Designing a nanobody against a Pedobacter AraC-type DNA-binding protein

The target is an AraC-type DNA-binding protein from Pedobacter: MKTEELWFKKPRLNQAGKADLENFMQENFRLNLEVKELALLTGRSLATFKRDFEKTFRTSPKRWIQQRRLEEAFIMIKEQGKRPSEVYDELGFESFSHFSFSFKQYFGTNPSNIQSSRFIPVMLNQNK

The starting nanobody, numbered sequentially along the chain: QVQLQESGGGTVQPGGSLKLSCSAAPEISGSINGMGWFRQAPGQEREFVAGIQWFSGITYYADSVKGRFTISRDNAMNAVYLQMNSVKAEDTAVYYCAAGLRPVAGLREEDYDYWGQGTQVTVSS

Folding the sequences together gives this model.
């Protein structure tokens, strides 16, 4: 039912009927799609998708999506001045708690600290 | 035992071009979330040149190289490249590849966990 919805960006297919994984994933990482659905949308079986994904990205689809969303959150908070409470839902995180925990695991600090840290001297933080 | 391997260094004339490469060893490739280039001229502190976030591909440059140098990545090869164009005498330095376990916007040496041995770039007229 969801494999041909207009909510995803339609991929360009190569000669083998497969979408370019980098372009597809960069355009669609915000969508809450199962890995099987991602495979289908790129013209691949699940097994082929996982294999091609590992070759292309050297990581799993779930890890890639989470890391990519966290990197986007960093940009939105630090560069665009958005509040963490505005960002997590737009990026497809199910809850702020999960987002905040994952962000801290990935970046080593809470999302709110990134927003304030652009004006905090490094020397003050290192004395702790 | 080399975890990051630089290549491509050498002598280049002012205004010329050079491309540096850095490959990450397989045993660390799954842990890397950011890579960058630093350089150190004789008698100077090591300084940031360029960095790239591993998943988004967002790049960062020191002001002194903006518009002249381009960093890029190849996730499948676990590699990062530095294309140096319009080189100047002040670009003469040992260039170090660095990789981090976190994908910080890595201007600081302390944000990086792995370092290469360095490759010499000499700009001579």
């Amino acid at each position: 039912m969801k494999t041909e919805e207009l909510w995803f960006k339609k991929p360009r297919l190569n000669q083998a009927g497969k979408a370019d994984l980098e372009n597809f994933m960069q355009e669609n990482f915000r969508l809450n799609l199962e890995v099987k659905e991602l495979a289908l949308l790129t013209g691949r079986s699940l097994a082929t998708f996982k294999r091609d994904f590992e070759k292309t990205f050297r990581t799993s689809p779930k890890r890639w999506i989470q890391q990519r969303r966290l990197e986007e959150a960093f940009i939105m908070i630090k560069e665009q001045g958005k509040r963490p409470s505005e960002v997590y839902d737009e990026l497809g995180f199910e809850s702020f708690s999960h987002f905040s925990f994952s962000f801290k695991q990935y970046f080593g600090t809470n999302p709110s600290n990134i927003q304030s840290s652009r004006f905090i001297p490094v020397m003050l933080n290192q004395n702790k | 035992q080399v975890q990051l391997q630089e290549s491509g260094g050498g002598t280049v004339q002012p205004g010329g071009s050079l491309k540096l490469s850095c490959s990450a060893a397989p045993e660390i490739s799954g842990s890397i979330n950011g890579m960058g280039w630093f350089r150190q001229a004789p008698g100077q502190e090591r300084e940031f040149v360029a960095g790239i976030q591993w998943f988004s591909g967002i790049t960062y440059y020191a002001d002194s190289v903006k518009g002249r140098f381009t960093i890029s990545r190849d996730n499948a090869m676990n590699a990062v490249y530095l294309q140096m164009n319009s080189v100047k005498a002040e670009d003469t330095a040992v260039y170090y590849c660095a990789a981090g376990l976190r994908p910080v916007a890595g201007l600081r040496e302390e944000d990086y966990d792995y370092w290469g041995q360095g490759t010499q770039v000499t700009v001579s007229s």

All structures and binding effects here are computed estimates, still unconfirmed by experiment.

1. Q: Is the Asn33→Thr mutant predicted to bind more strongly or more weakly than the starting design? A: More weakly. This CDR1 edit replaces an amide with a shorter, branched side chain. Neither design settles into a reliable pose, so contacts cannot explain the loss. The starting design remains the reference, our best so far.

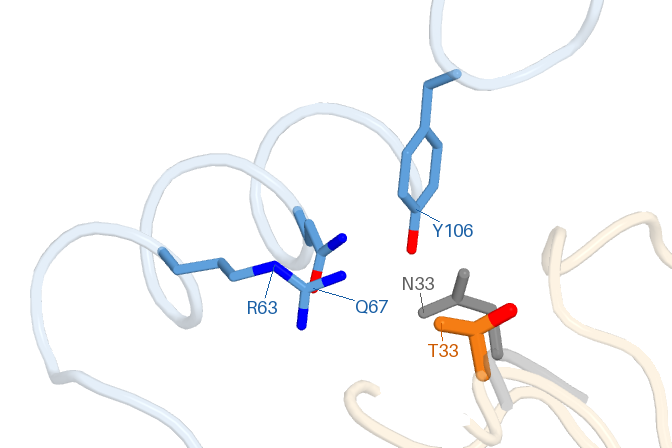
Asn33→Thr with target Arg63, Gln67 and Tyr106, showing the old side chain in gray, the new in orange and target residues in blue. Throughout, dashed lines are the polar contacts of just the one model drawn; the text follows the consensus of the predictions, so the two can differ.

2. Q: Would you keep or drop Arg102→Ala/Pro103→Val? A: Drop it; predicted binding suffers. CDR3 gives up a positive charge and a proline that restricts its backbone, but the pose stays uncertain and neither edit can be singled out.

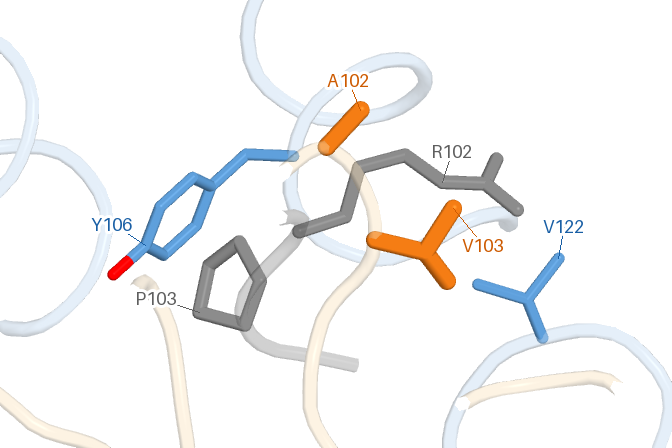
Arg102→Ala/Pro103→Val with target Tyr106 and Val122, the old binder overlaid on the new pose.

3. Q: Would ordering Asn33→Gln/Ser56→Trp/Pro103→Phe/Ala105→Phe give me a better binder? A: No, a worse one is expected. A longer amide in CDR1 and new aromatic rings in CDR2 and CDR3 add bulk without producing a dependable interface.

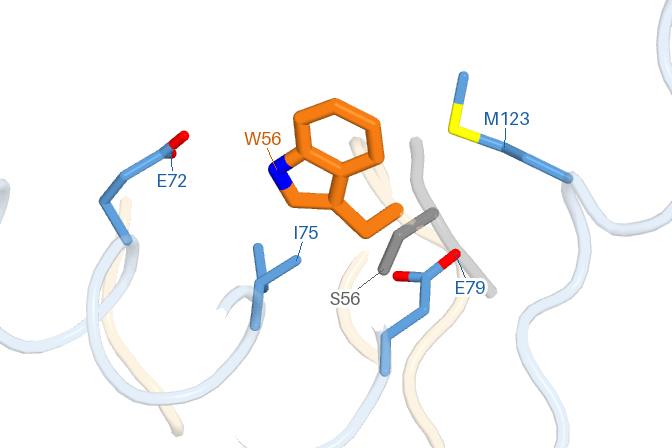
Ser56→Trp with target Glu72, Ile75, Glu79 and Met123, the old binder overlaid on the new pose.

4. Q: What is the likely effect of Phe55→Pro? A: A predicted loss in binding. Proline removes an aromatic ring and a backbone hydrogen-bond donor from CDR2, though without a trustworthy pose we cannot tell whether either matters.

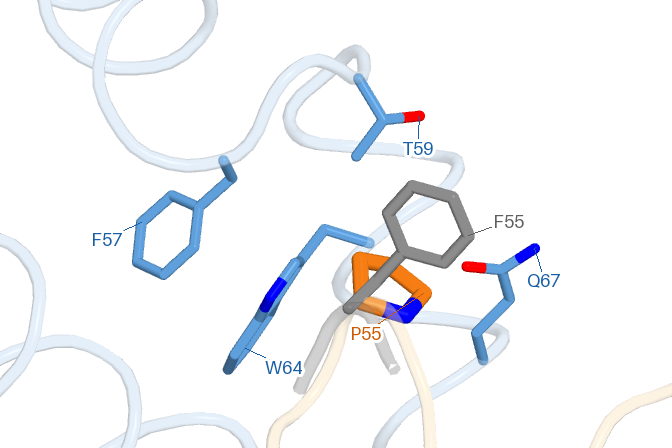
Phe55→Pro with target Phe57, Thr59, Trp64 and Gln67, the old binder overlaid on the new pose.

5. Q: Can you tell whether Phe55→Leu/Ser56→Trp/Pro103→Val/Ala105→Ser harms or helps? A: Modelled binding suffers. These CDR2 and CDR3 edits also leave the nanobody's placement unresolved, so the cause is unclear and the starting design stands.

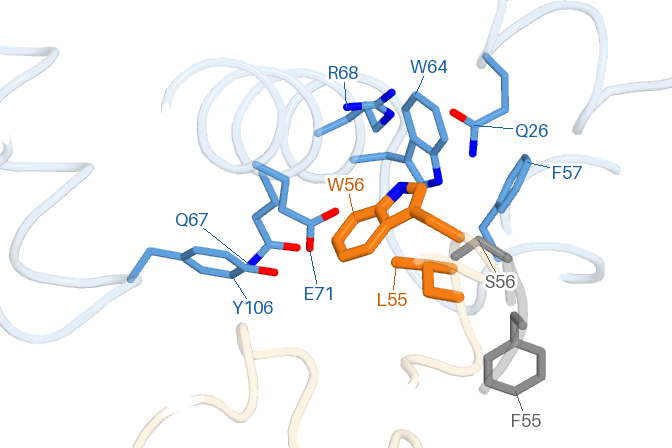
Phe55→Leu/Ser56→Trp with target Gln26, Trp64, Gln67, Arg68, Glu71 and Tyr106, the old binder overlaid on the new pose.

6. Q: Is Gln53→Met/Phe55→Gln/Ala105→Ile/Asp111→Glu a stronger or weaker binder than the reference? A: Much stronger, by prediction, and it becomes the reference. A well-defined pose appears. In CDR2, Met53 rests against target Glu71 and Phe74. Gln55 forms backbone hydrogen bonds with target Gln26 and Glu71, hydrogen-bonds to Trp64 and Gln67, and lies against Arg68 and Glu71. In CDR3, Ile105 grazes target Phe119, while Glu111 forms a salt bridge with target Arg118. Flexible, nonpolar methionine plausibly suits the aromatic surface, but the edits arrive together and share the credit.

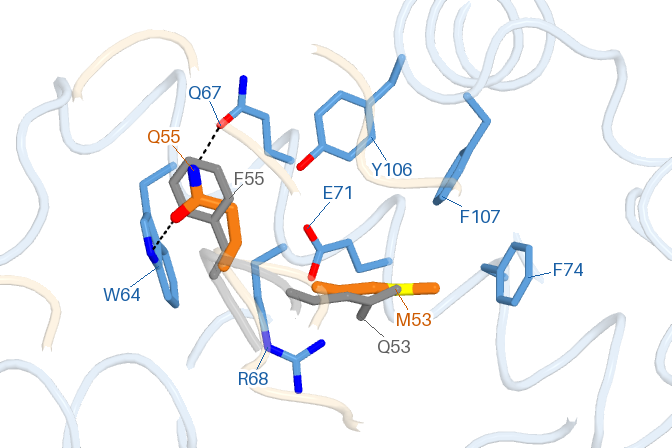
Gln53→Met/Phe55→Gln with target Trp64, Gln67, Arg68, Glu71, Phe74, Tyr106 and Phe107.

7. Q: Would you keep or drop Thr59→Leu? A: Drop it; predicted binding falls sharply. In CDR2, Thr59 only brushes target Met123, whereas Leu59 presses against Asn125. The pose shifts: binder Arg102 gains contact with target Tyr106, and binder Asn75 loses its hydrogen bond to target Glu22. A larger, greasy side chain may fit poorly beside the polar asparagine.

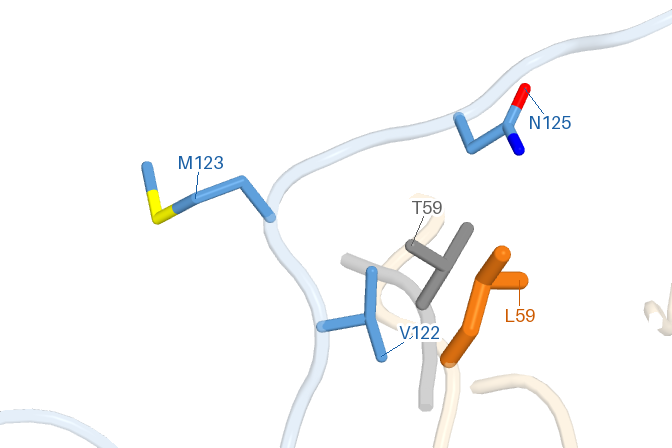
Thr59→Leu with target Val122, Met123 and Asn125.

8. Q: Would ordering Gly30→Leu/Asn33→Arg/Gly57→Asp/Pro103→Asp give me a better binder? A: No, a far worse one is expected, and no reliable pose survives. In the reference, CDR1's Gly30 skims target Arg58 and Asn33 lies against target Tyr106. CDR2's Gly57 has no consistent partner, while CDR3's Pro103 nestles against target Tyr106 and Phe107. Placing charges against those rings could be costly, as could losing the flexible glycines; this mutant cannot separate the two.

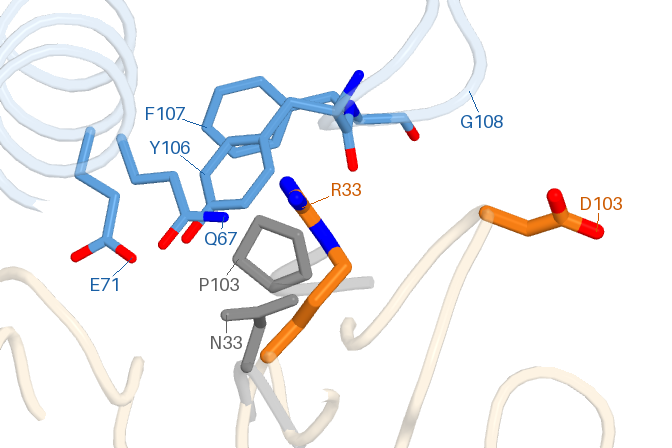
Asn33→Arg/Pro103→Asp with target Gln67, Glu71, Tyr106, Phe107 and Gly108, the mutant overlaid on the earlier design's pose.

9. Q: What is the likely effect of Asn33→Ser/Gly106→Ser? A: No real change in predicted binding, so the reference stays. Ser33 preserves the asparagine's contact with target Tyr106. In CDR3, Gly106 has no regular partner, and Ser106 makes only a glancing contact with target Ile120. Small polar residues seem tolerable at both positions in this pose.

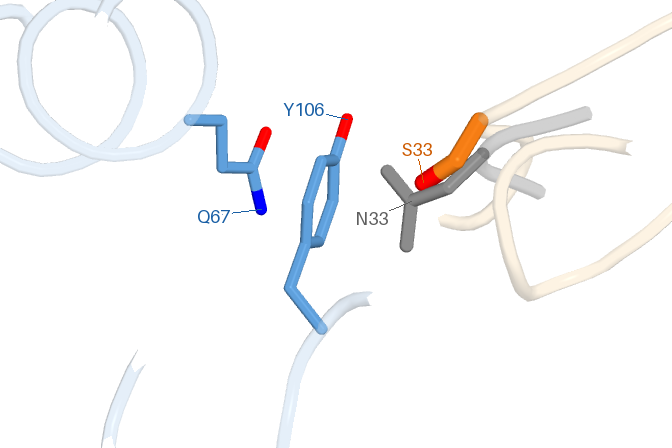
Asn33→Ser with target Gln67 and Tyr106.

10. Q: Can you tell whether Gln55→Phe/Val104→Ile harms or helps the interface? A: It is predicted to help, and both edits enter the reference. The restored Phe55 keeps the backbone hydrogen bonds to target Gln26 and Glu71. It trades glutamine's bonds to Trp64 and Gln67 for packing across target Trp64, Gln67, Arg68, Glu71 and Tyr106, a surface that may suit a broad ring. CDR3 position 104 has no persistent contact before or after. Binder Tyr60 leaves target Ile120 and binder Asn75 loses its bond to target Glu22, but binder Arg108 also escapes the like charge of target Arg118. Either edit could contribute to the gain.

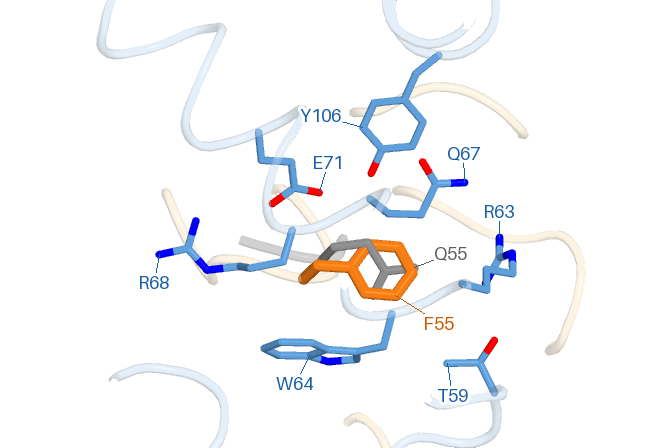
Gln55→Phe with target Trp64, Gln67, Arg68, Glu71 and Tyr106.

11. Q: Is Ile58→Tyr a stronger or weaker binder than the reference? A: Stronger in the model, and it becomes the reference. In CDR2, Ile58 touches only target Ile75. Tyr58 spans Phe74, Ile75 and Glu79 and hydrogen-bonds to Glu79, so a ring with a polar tip appears well matched to this mixed surface. The pose shifts, bringing binder Glu47, Phe48 and Tyr60 against target Met123, Pro121 and Phe119, respectively. Binder Ala76 gives up a backbone hydrogen bond to target Arg58.

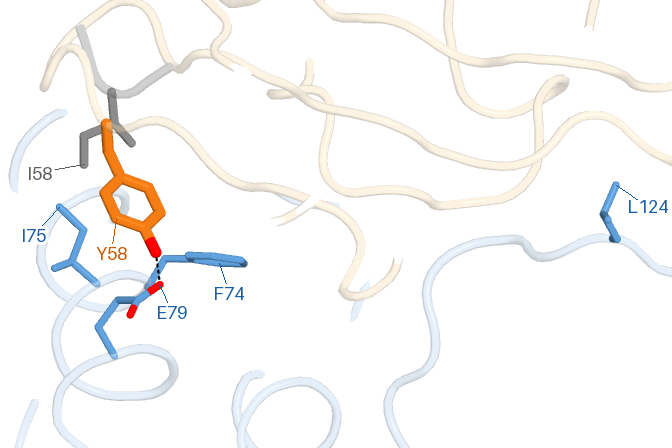
Ile58→Tyr with target Phe74, Ile75, Glu79 and Leu124.

12. Q: Would you keep or drop Ile104→Val? A: Drop it; computed binding suffers. Ile104 has no lasting target contact, and Val104 just reaches target Phe119. As the pose moves, binder Arg73 gains a salt bridge with target Glu22, but binder Gly106 loses its backbone-to-backbone hydrogen bond with target Val122. Isoleucine may act indirectly by shaping CDR3, which hints that it also helped in mutant 10.

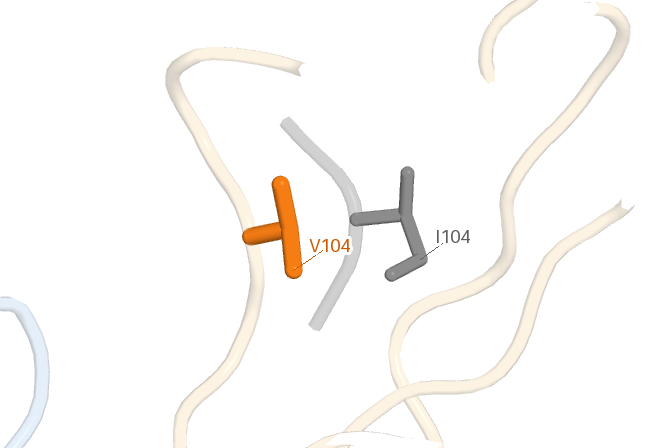
Ile104→Val, with no target residue near enough to be drawn.

13. Q: Would ordering Tyr58→Arg give me a better binder? A: No, a worse one is predicted. Arg58 still touches target Ile75 and forms a salt bridge with Glu79, but loses tyrosine's contact with Phe74. The pose shifts, undoing the contacts that binder Glu47, Phe48 and Tyr60 gained with Tyr58. Binder Arg73 now pairs with target Glu22, and binder Ala76 packs and makes a backbone bond with target Thr56. The ring's packing appears to be worth more than these gains.

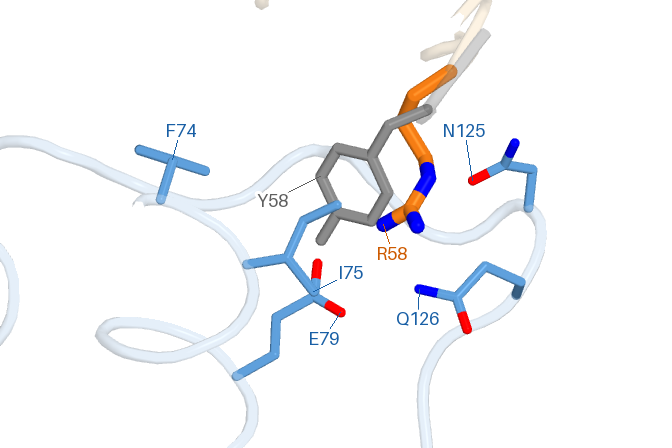
Tyr58→Arg with target Phe74, Ile75, Glu79, Asn125 and Gln126.

14. Q: What is the likely effect of Met53→Trp/Gly106→Leu? A: A large predicted loss, with no dependable pose remaining. In the reference, Met53 fits against target Glu71, Phe74 and Phe107, and Gly106 bonds to the backbone of target Val122. Both edits add considerable bulk at close contacts, so crowding at either is a plausible cause.

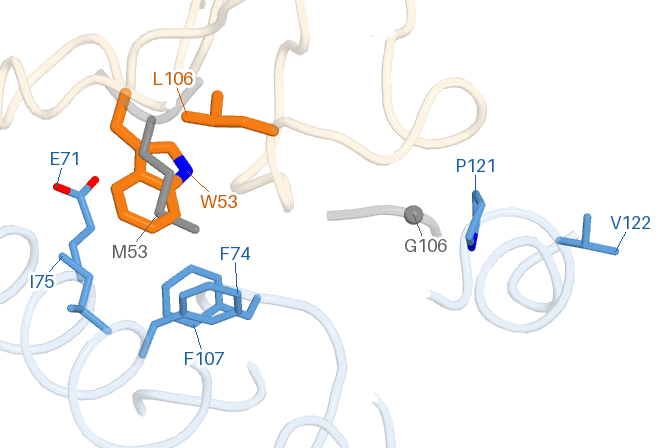
Met53→Trp/Gly106→Leu with target Glu71, Phe74, Ile75, Phe107, Pro121 and Val122.

15. Q: Can you tell whether Phe55→His/Pro103→Met/Gly106→Met/Leu107→Tyr harms or helps the interface? A: Predicted binding suffers greatly, so the reference stays. His55 retains phenylalanine's contacts and adds hydrogen bonds to target Gln67, Glu71 and Tyr106. CDR3, however, loosens. Met103 only skims target Tyr106 and Phe107, where proline sat snugly, and Met106 loses the bond to target Val122. Tyr107 meets target Pro121 instead of leucine's partners Gly108, Thr109 and Phe119. In the shifted pose, binder Ile104 reaches target Phe107, but binder Glu47, Phe48 and Tyr60 lose target Met123, Pro121 and Phe119. The CDR3 disruption may outweigh histidine's extra bonds, though no edit is tested alone.

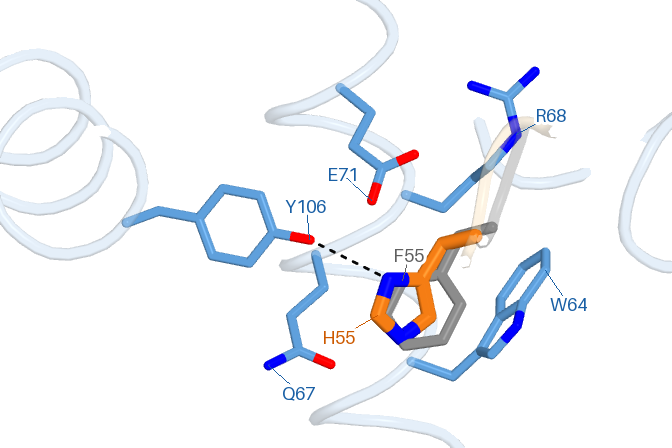
Phe55→His with target Trp64, Gln67, Arg68, Glu71 and Tyr106.

The best design is mutant 11, carrying Gln53→Met/Ile58→Tyr/Val104→Ile/Ala105→Ile/Asp111→Glu. It has a confidently modelled interface and is predicted to bind far better than the start.

Its sequence is: QVQLQESGGGTVQPGGSLKLSCSAAPEISGSINGMGWFRQAPGQEREFVAGIMWFSGYTYYADSVKGRFTISRDNAMNAVYLQMNSVKAEDTAVYYCAAGLRPIIGLREEEYDYWGQGTQVTVSS

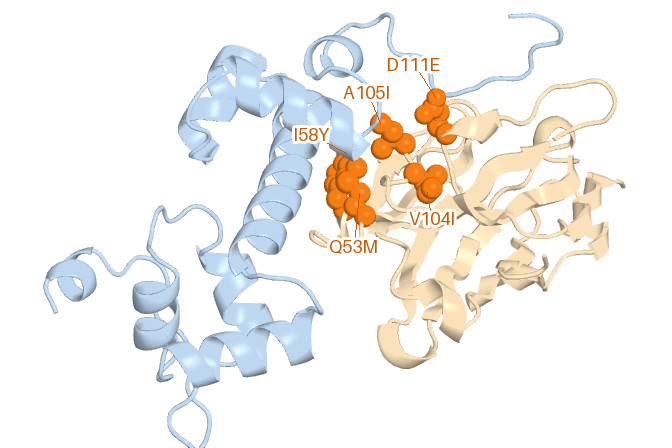
The whole final complex, with the target pale blue, the binder pale orange and side chains that differ from the start as orange spheres.

What does this target want? The predictions favor a CDR2 that covers its helical surface: flexible, nonpolar Met53 against target Phe74 and Phe107, aromatic Phe55 across target Trp64 to Glu71, and small Ser56 hydrogen-bonding to target Glu71. Position 58 does best with tyrosine, which both packs on target Phe74 and Ile75 and bonds to Glu79. Binder Tyr60 extends this packing to target Lys78, Phe119 and Pro121, with framework Glu47 and Phe48 alongside on target Met123 and Pro121.

In CDR3, the predictions favor compact or aliphatic residues against the target's aromatic rings: Pro103 on Tyr106 and Phe107, Ile105 on Phe74, Phe107 and Phe119, and Leu107 on Phe119. Binder Arg102 adds packing on target Phe107 and Gly108, Gly106 bonds to the target's Val122 backbone, and Ile104 seems to help indirectly. The computed results argue against Leu59, Arg58 and Val104 in the binder. Extra bulk at binder positions 53 and 106 and charge at 33 and 103 also look risky, though those warnings come only from combined edits.